Nanobody variants against a Planctomycetia polyketide cyclase family protein

The starting design was a nanobody modelled against a Planctomycetia protein of the polyketide cyclase / dehydrase and lipid transport family. All structures and binding outcomes here were computed, and none came from an assay.

Target sequence, possibly a single domain: MTGPAKVLGVLLGGTVAGVVQAAPPASTSDDPGAPTPAMPAAMPAALPNTAGAVRVNLADVVHADYRDAVMKVVQKPTVSTRASAPDVICTVSMYEWLFDHPDRVAAAWHRMKVPAVPISDAGNGLFAWTDEHGSEVVWRTVGTFQDGRVWYATGKVKPGAAAPAVPVKAVAILTHPRKATKDGVASFSTSVQVFLVSDSKAATLALRLIGPAAPRVAEQGAEQFLEFFNGIADYVQKNPTKADALLAPAKK

Starting nanobody: QVQLVESGGGMVQPGGSLRLSCAASGFKFRFWYMSWVRRAPGKGPEWVSTINSWGSSTSYADSVKGRFTISRDNAKNTLYLQMNSLKPEDTALYYCTAAPAIGPPYGLSSIEYWGQGTQVTVSS

Folding the sequences together gives this model.
């Protein structure tokens, strides 16, 4: 996977940093599938919230201090994508808690022996991801609405230790309408839409190099982003006596 | 310990069908992208097909699209490849492989675990 795909995977997956570049370049027969022609276009200011028929206007839900930054990314993204996850059953309180504690989610994956990118709590709702190449991305929730939230991320991604840093900004809009709520347990239909901007000539060139694979890379990253939270939600719902130990603060 | 054990290979005539299976153990299969990779005699590894951890998204190499179908059963920890309309060019050792679902699984270098492979031979 090239450097641009690593940037997309990191920001969209929220997990393992980048894609290992040591493998031979994909041959024509080694492509994980054709890109879809339905690459998402830039979203308008109002985005769907599927907690019913009501759409949510980003300007109304994003904190004033972040509103201009969020709207710039959403209106003219370098790449945008969306993904939906299979329904997941979870308590409402646990599901919301997981989105507020991605550092604890990353630790849970580690305890389950599934490789996950380290995420640290930088305080005041800010989370940070770093990798061995010197990439650094920070993000926070900048808006909430019924059954959804908006994240804003900034940072730099290095596809390799000697490679120049690629500056990035991203917006992720998460929606998780619920159904069949009983005793605080619901079935959630979770979707994410991700918008990513880089002002770098290097990022533009790198996106040209991955060419028609870019939409598929972005979509897979968004799917992995959803699995990052939903895998843990599903596991703790099915194994409630293990939740405290699994979600304890990182020790490793 | 992690094990990926392929089965279902064999000899078939051109136009025939085979169904490969891969039994997984020693890791949480549900949380891994699974792929089939093949190696023809004298050639390097060639990616064939990938399925995400949920089983909801699949992809195929152009050379096998429309003929091969990947699927998984997370309750049985088993990966499958249905191969129809087999051609002599499909003759290869077929490997079951796994990469973490929570990282970008593109390319052969993402593969964490490999099976030993099952031979598929297409000839009269």
């Amino acid at each position: 996977m090239t450097g641009p795909a690593k940037v997309l995977g990191v920001l969209l997956g929220g997990t393992v940093a980048g894609v290992v570049q040591a493998a031979p370049p994909a041959s024509t027969s080694d492509d994980p599938g054709a890109p879809t022609p339905a690459m998402p276009a830039a979203m308008p200011a109002a985005l769907p919230n599927t907690a019913g028929a009501v759409r949510v206007n980003l300007a109304d839900v994003v904190h004033a201090d972040y509103r201009d930054a969020v709207m710039k990314v959403v209106q003219k993204p370098t790449v945008s994508t969306r993904a939906s996850a299979p329904d997941v059953i979870c308590t409402v309180s646990m599901y919301e808690w997981l989105f507020d504690h991605p550092d604890r989610v990353a630790a849970a994956w580690h305890r389950m022996k599934v490789p996950a990118v380290p995420i640290s709590d930088a305080g005041n709702g800010l989370f940070a991801w770093t990798d061995e190449h010197g990439s650094e991305v920070v993000w926070r929730t900048v808006g909430t609405f019924q059954d959804g939230r908006v994240w804003y991320a900034t940072g730099k991604v290095k596809p390799g230790a000697a490679a120049p840093a690629v500056p990035v900004k991203a917006v992720a809009i998460l929606t998780h309408p619920r159904k069949a709520t009983k005793d605080g347990v619901a079935s959630f239909s979770t979707s994410v839409q991700v918008f990513l901007v880089s002002d770098s000539k290097a990022a533009t060139l790198a996106l040209r190099l991955i060419g028609p694979a870019a939409p598929r890379v972005a979509e897979q990253g968004a799917e992995q982003f959803l699995e990052f939270f939903n895998g843990i939600a599903d596991y703790v719902q099915k194994n409630p006596t293990k939740a405290d130990a699994l979600l304890a603060p990182a020790k490793k | 310990q992690v094990q990926l054990v392929e089965s279902g290979g064999g000899m078939v005539q051109p136009g025939g069908s085979l169904r490969l299976s891969c039994a997984a153990s020693g890791f949480k299969f549900r949380f891994w992208y699974m792929s089939w990779v093949r190696r023809a005699p004298g050639k390097g590894p060639e990616w064939v097909s990938t399925i995400n951890s949920w089983g909801s998204s699949t992809s195929y190499a152009d050379s096998v699209k429309g003929r091969f179908t990947i699927s998984r059963d997370n309750a049985k920890n088993t990966l499958y490849l249905q191969m129809n309309s087999l051609k002599p060019e499909d003759t290869a050792l077929y490997y079951c492989t796994a990469a973490p679902a929570i990282g970008p699984p593109y390319g052969l270098s993402s593969i964490e675990y490999w099976g030993q492979g099952t031979q598929v031979t297409v000839s009269s």

Numbering ran sequentially along each chain. In CDR1, Phe31 lay against the target's Trp109, Met112 and Gly231. In CDR2, Trp54 spanned target Ala85, Pro86 and the helix bearing Glu223 and Glu227. In CDR3, Ile102 rested on target Trp109 and the Val114–Ala116 loop, while the backbone on either side hydrogen-bonded to target Gln224.

The first design, S53N/W54M in CDR2, had a strongly negative predicted effect. Ser53 had only grazed target Glu227, whereas Trp54 had hydrogen-bonded to it and covered a broad patch. No reliable pose emerged. Methionine lacks the indole's flat face and hydrogen-bond donor, which may explain the loss.

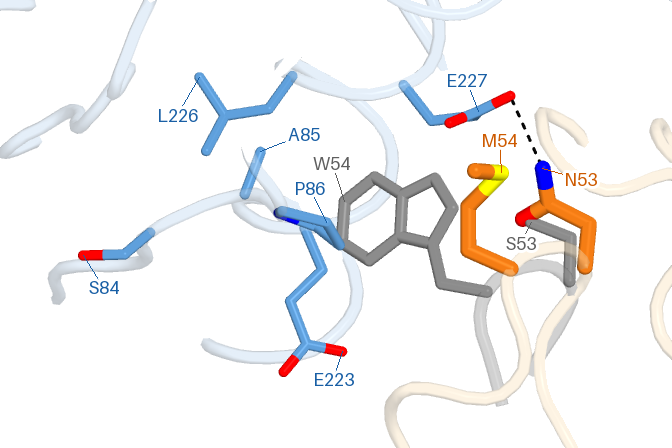
S53N/W54M near target Pro86, Glu223 and Glu227, with old side chains gray, new ones orange and target residues blue. The close-ups each come from a single predicted structure, whose polar contacts are dashed; some don't hold up in repeat predictions, and the text doesn't count them.

For P100S/P105Y in CDR3, the predicted effect was strongly positive. Ser100 kept proline's contact with target Pro115 and added a hydrogen bond to its backbone, which proline cannot donate. Tyr105, like Pro105, only brushed the target. The pose shifted, and binder Ser53 gained a hydrogen bond to target Glu227. The new bonds plausibly helped, though neither replacement was tested alone. This became the best design so far.

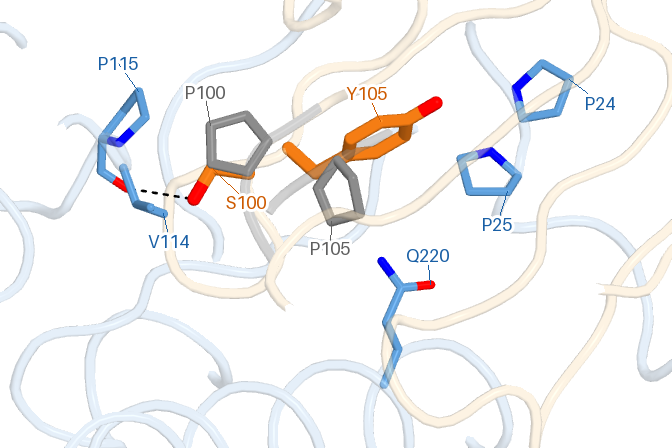
P100S/P105Y near target Pro115 and Gln220, with the old binder laid onto the new pose.

W54R/S100L/Y105P had a large negative predicted effect. It removed the CDR2 indole and the serine bonded to target Pro115, restored the binder's Pro105, and could not be placed with confidence. Either lost interaction could have mattered.

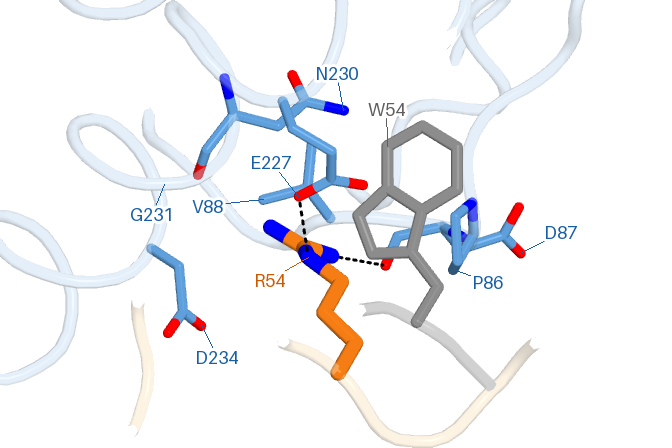
W54R beside target Pro86, Glu227 and Asp234.

The predicted effect of W54R/P104A was also strongly negative, with no dependable pose. Pro104 in CDR3 had merely skimmed target Val16 and Val117, so losing the broad packing of Trp54 seemed the likelier cause.

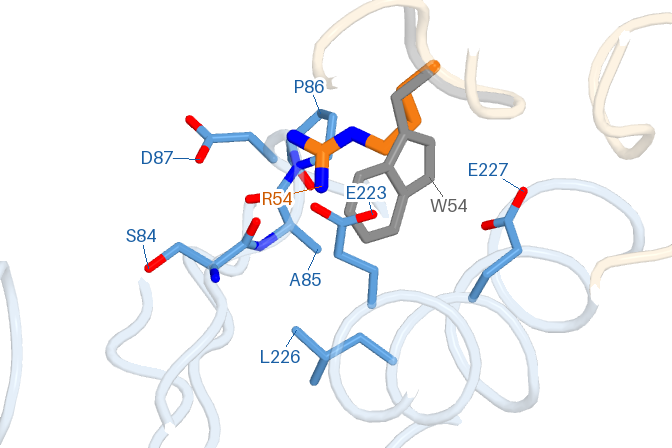
W54R near target Ala85, Pro86 and Glu227, laid onto the earlier pose.

F31V/S53Y/A101L, one replacement in each CDR, gave a strongly negative predicted effect. Valine shortened the side chain that had reached target Trp109 and Met112, while tyrosine and leucine added bulk at positions that had hydrogen-bonded to target Glu227 and Gln224. Lost packing and crowding were both possible, but the pose was too uncertain to tell.

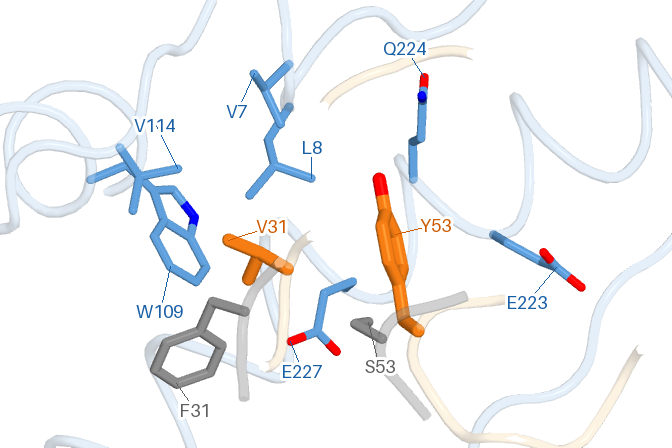
F31V/S53Y with target Trp109, Val114 and Glu227.

With W54R/Y105P, the predicted effect was strongly negative. The binder had no reliable placement even though Ser100 was retained. Since Tyr105 made only glancing contacts and the starting design had accommodated proline there, suspicion fell mainly on the loss of Trp54.

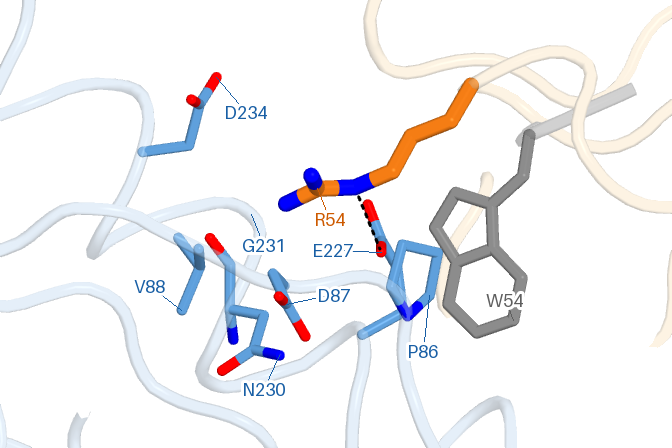
W54R near target Pro86, Val88 and Glu227.

W32D/A101K produced a large negative predicted effect. Trp32 in CDR1 had covered target Val114 and Pro115, and Ala101 had bonded through its backbone to target Gln224. Charged side chains may have been costly to bury there, though no trustworthy pose was available to check this.

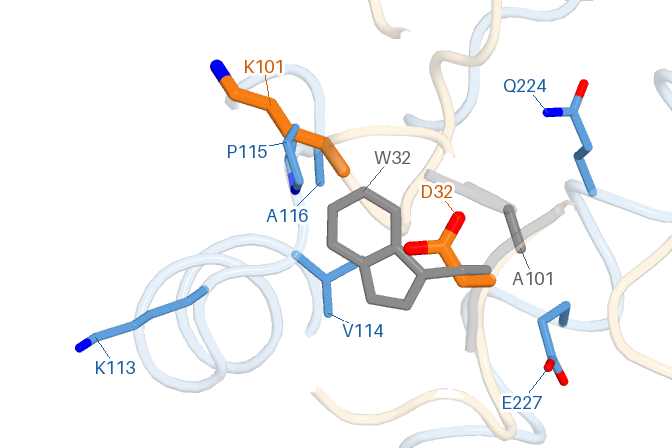
W32D/A101K near target Val114, Pro115 and Gln224, laid onto the earlier pose.

Next came F31Q/W54L/I102A, whose predicted effect was strongly negative. Ile102 had nestled among target Trp109, Val114, Ala116 and Phe228. Trimming it while removing two aromatic side chains probably stripped away too much nonpolar contact, and the binder's position was left unresolved.

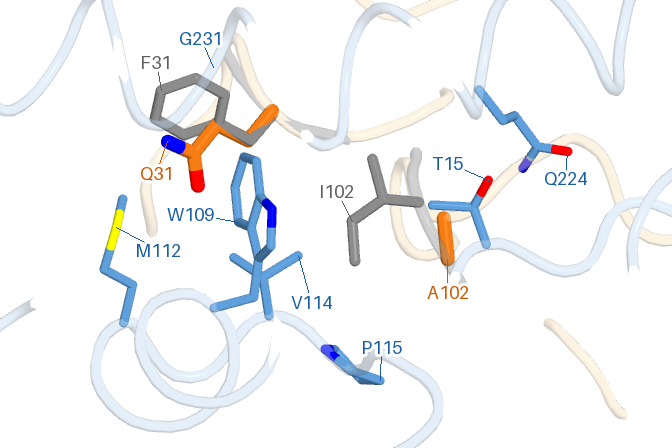
F31Q/I102A near target Trp109, Met112 and Val114, laid onto the earlier pose.

For W54R/G103F, the predicted effect was again strongly negative. Arg54 touched target Pro86 and formed a salt bridge with Glu227, but gave up tryptophan's packing on Ala85, Glu223 and Leu226. Phe103 kept glycine's backbone bond and added contact with target Pro115–Val117. The pose moved, and binder Tyr33 and Asn52 lost contacts with the helix. The gains apparently did not cover those losses.

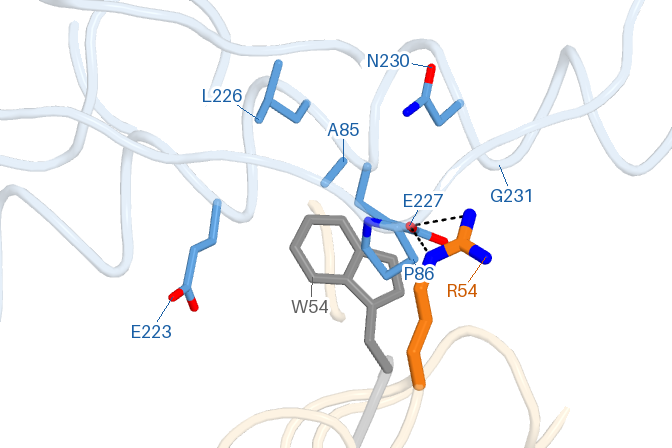
W54R among target Pro86, Leu226 and Glu227.

K28I/S57R had a positive predicted effect. In CDR2, Ser57 had scarcely reached target Glu223, whereas the longer, cationic Arg57 formed salt bridges with both Glu219 and Glu223 in a shifted pose. In CDR1, Ile28 kept lysine's contact with target Tyr235 but lost Met112. Charge pairing with the acidic helix seemed the likelier benefit, and both replacements joined Ser100 and Tyr105 in the best design so far.

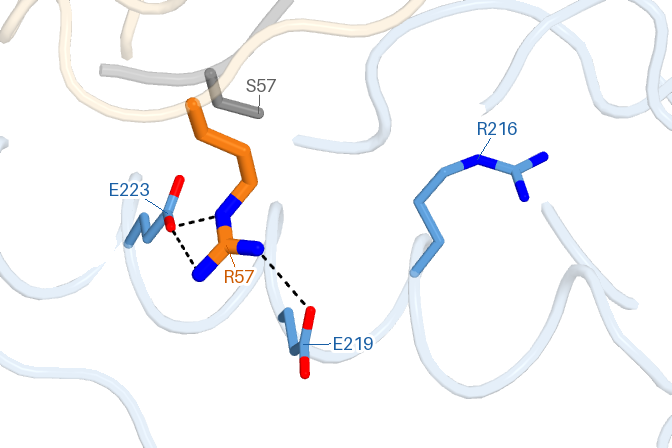
S57R with target Arg216, Glu219 and Glu223.

Against that design, the predicted effect of W54R/I102L was strongly negative. Leu102 met the same target residues as isoleucine, but the pose shifted and Arg54 retained only target Pro86. This again suggested that arginine could not stand in for the indole.

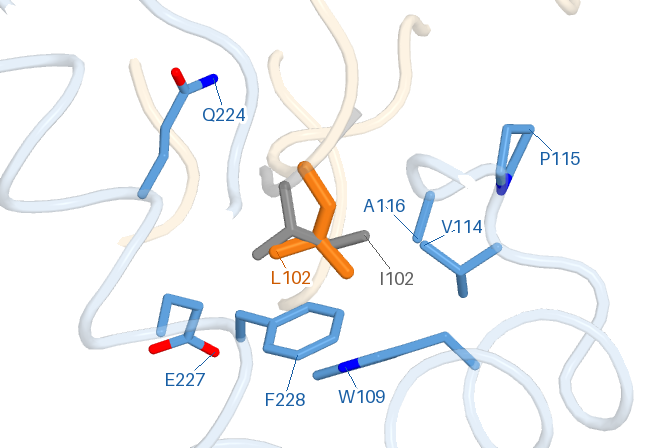
I102L among target Trp109, Val114, Ala116 and Phe228.

For S53N/G103H/G107P, the predicted effect was positive. Gly103 had by then been making only faint contacts, while His103 lay against target Pro115 and Ala116 and restored the backbone bond to Gln224 as the pose adjusted. Asn53 still only grazed target Glu227, and Pro107 had no lasting contact where glycine had brushed target Gln21 and Ala22. Added packing or a stiffer CDR3 may have helped. All three replacements were carried forward.

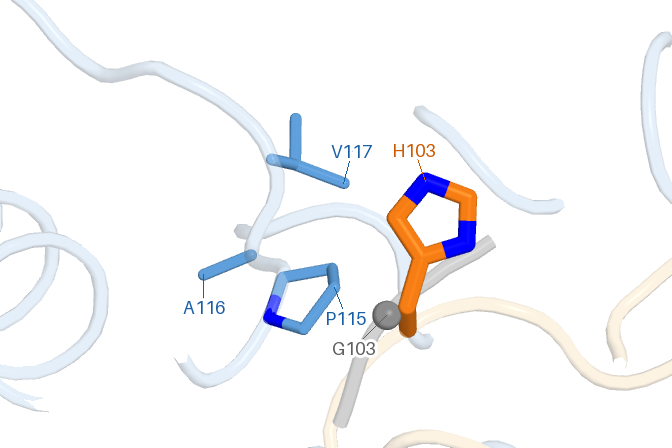
G103H beside target Pro115, Ala116 and Val117.

W54Q/S100T/P107I had a large negative predicted effect and yielded no credible pose. Threonine preserved a hydroxyl at binder position 100, and Pro107 had no steady contact to lose. Exchanging Trp54 for a smaller, polar side chain was the leading explanation, although a change in CDR3 shape remained possible.

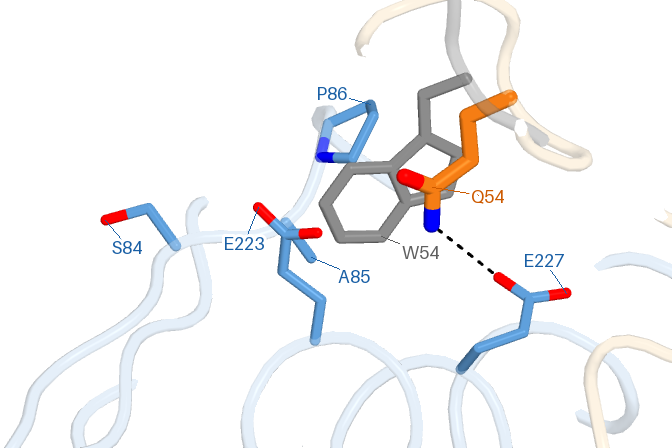
W54Q near target Ala85, Pro86 and Glu227.

The predicted effect of H103L/Y106I was roughly neutral. Leu103 reproduced histidine's packing and backbone bond, suggesting that the ring was not essential. Ile106 stayed on target Met1 but lost tyrosine's contact with Gly9 and its hydrogen bond to the Val10 backbone. Elsewhere, binder Glu112 gained contact with target Pro115, while binder Tyr33 and Trp54 lost some packing on the helix. Neither replacement was kept.

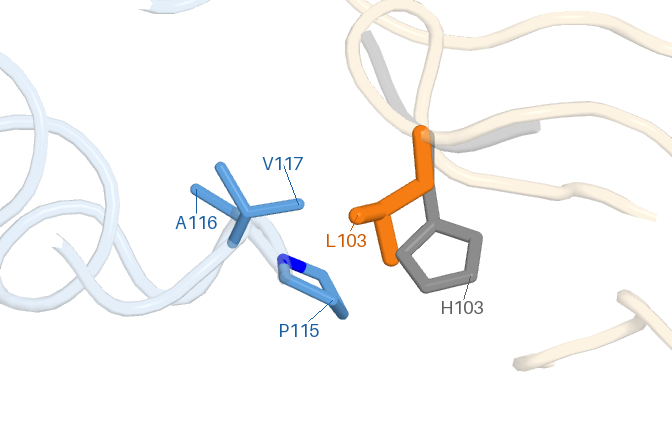
H103L beside target Pro115, Ala116 and Val117.

W54R/P104A, repeated on this newer background, had a negative predicted effect. Arg54 traded broad packing for contact with target Pro86 and a salt bridge to Glu227. Ala104 lost proline's contact with target Gly18 and bonded through its backbone to Gln220, while the shifted pose cost binder His103 its bond to target Gln224. The drop was smaller than before, perhaps because the intervening replacements supported the interface.

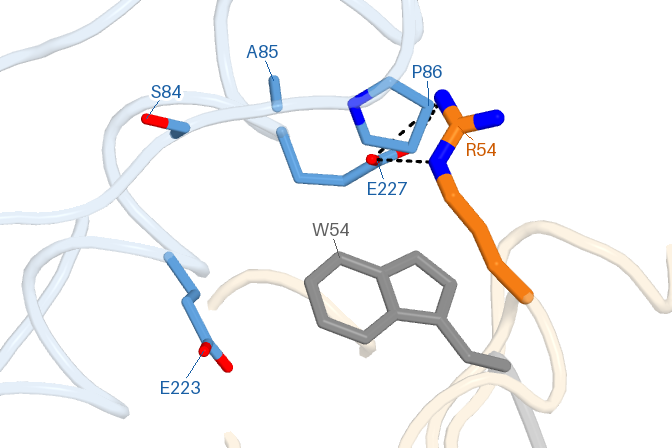
W54R with target Ala85, Pro86, Glu223 and Glu227.

The best design overall carried K28I/S53N/S57R/P100S/G103H/P105Y/G107P. Their combined predicted effect relative to the start was strongly positive, and the interface was modelled with confidence.

Final nanobody: QVQLVESGGGMVQPGGSLRLSCAASGFIFRFWYMSWVRRAPGKGPEWVSTINNWGSRTSYADSVKGRFTISRDNAKNTLYLQMNSLKPEDTALYYCTAASAIHPYYPLSSIEYWGQGTQVTVSS

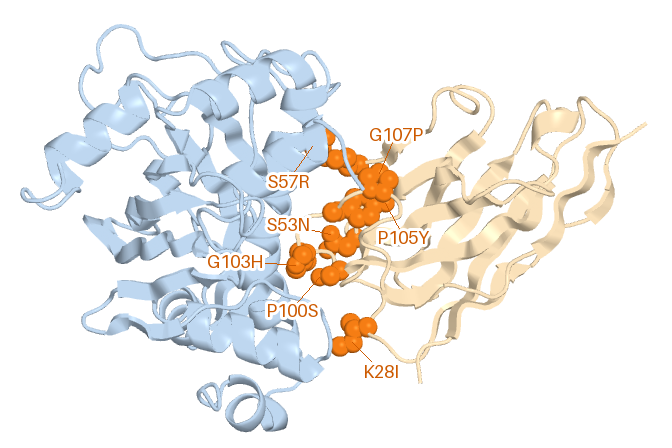
The whole final complex, with the target pale blue, the binder pale orange and side chains that differ from the start as orange spheres.

The predictions favored a binder with a nonpolar core: Trp54 spanning target Pro86 and the acidic helix, Phe31 and Ile102 around target Trp109, and Trp32 on target Val114 and Pro115. Around it, they favored a cationic Arg57 facing target Glu219 and Glu223, a small hydrogen-bond donor at position 100, and backbone bonds from positions 101 and 103 to target Gln224, with histidine or leucine at 103 covering the adjacent target loop.

The clearest thing to avoid was replacing Trp54, since every design that did so was predicted to be worse, even when arginine made a salt bridge. Designs that shrank Phe31, put a charge at position 32 or enlarged Ala101 also fared poorly. Because replacements always came in groups, each of these single-position preferences remained an inference.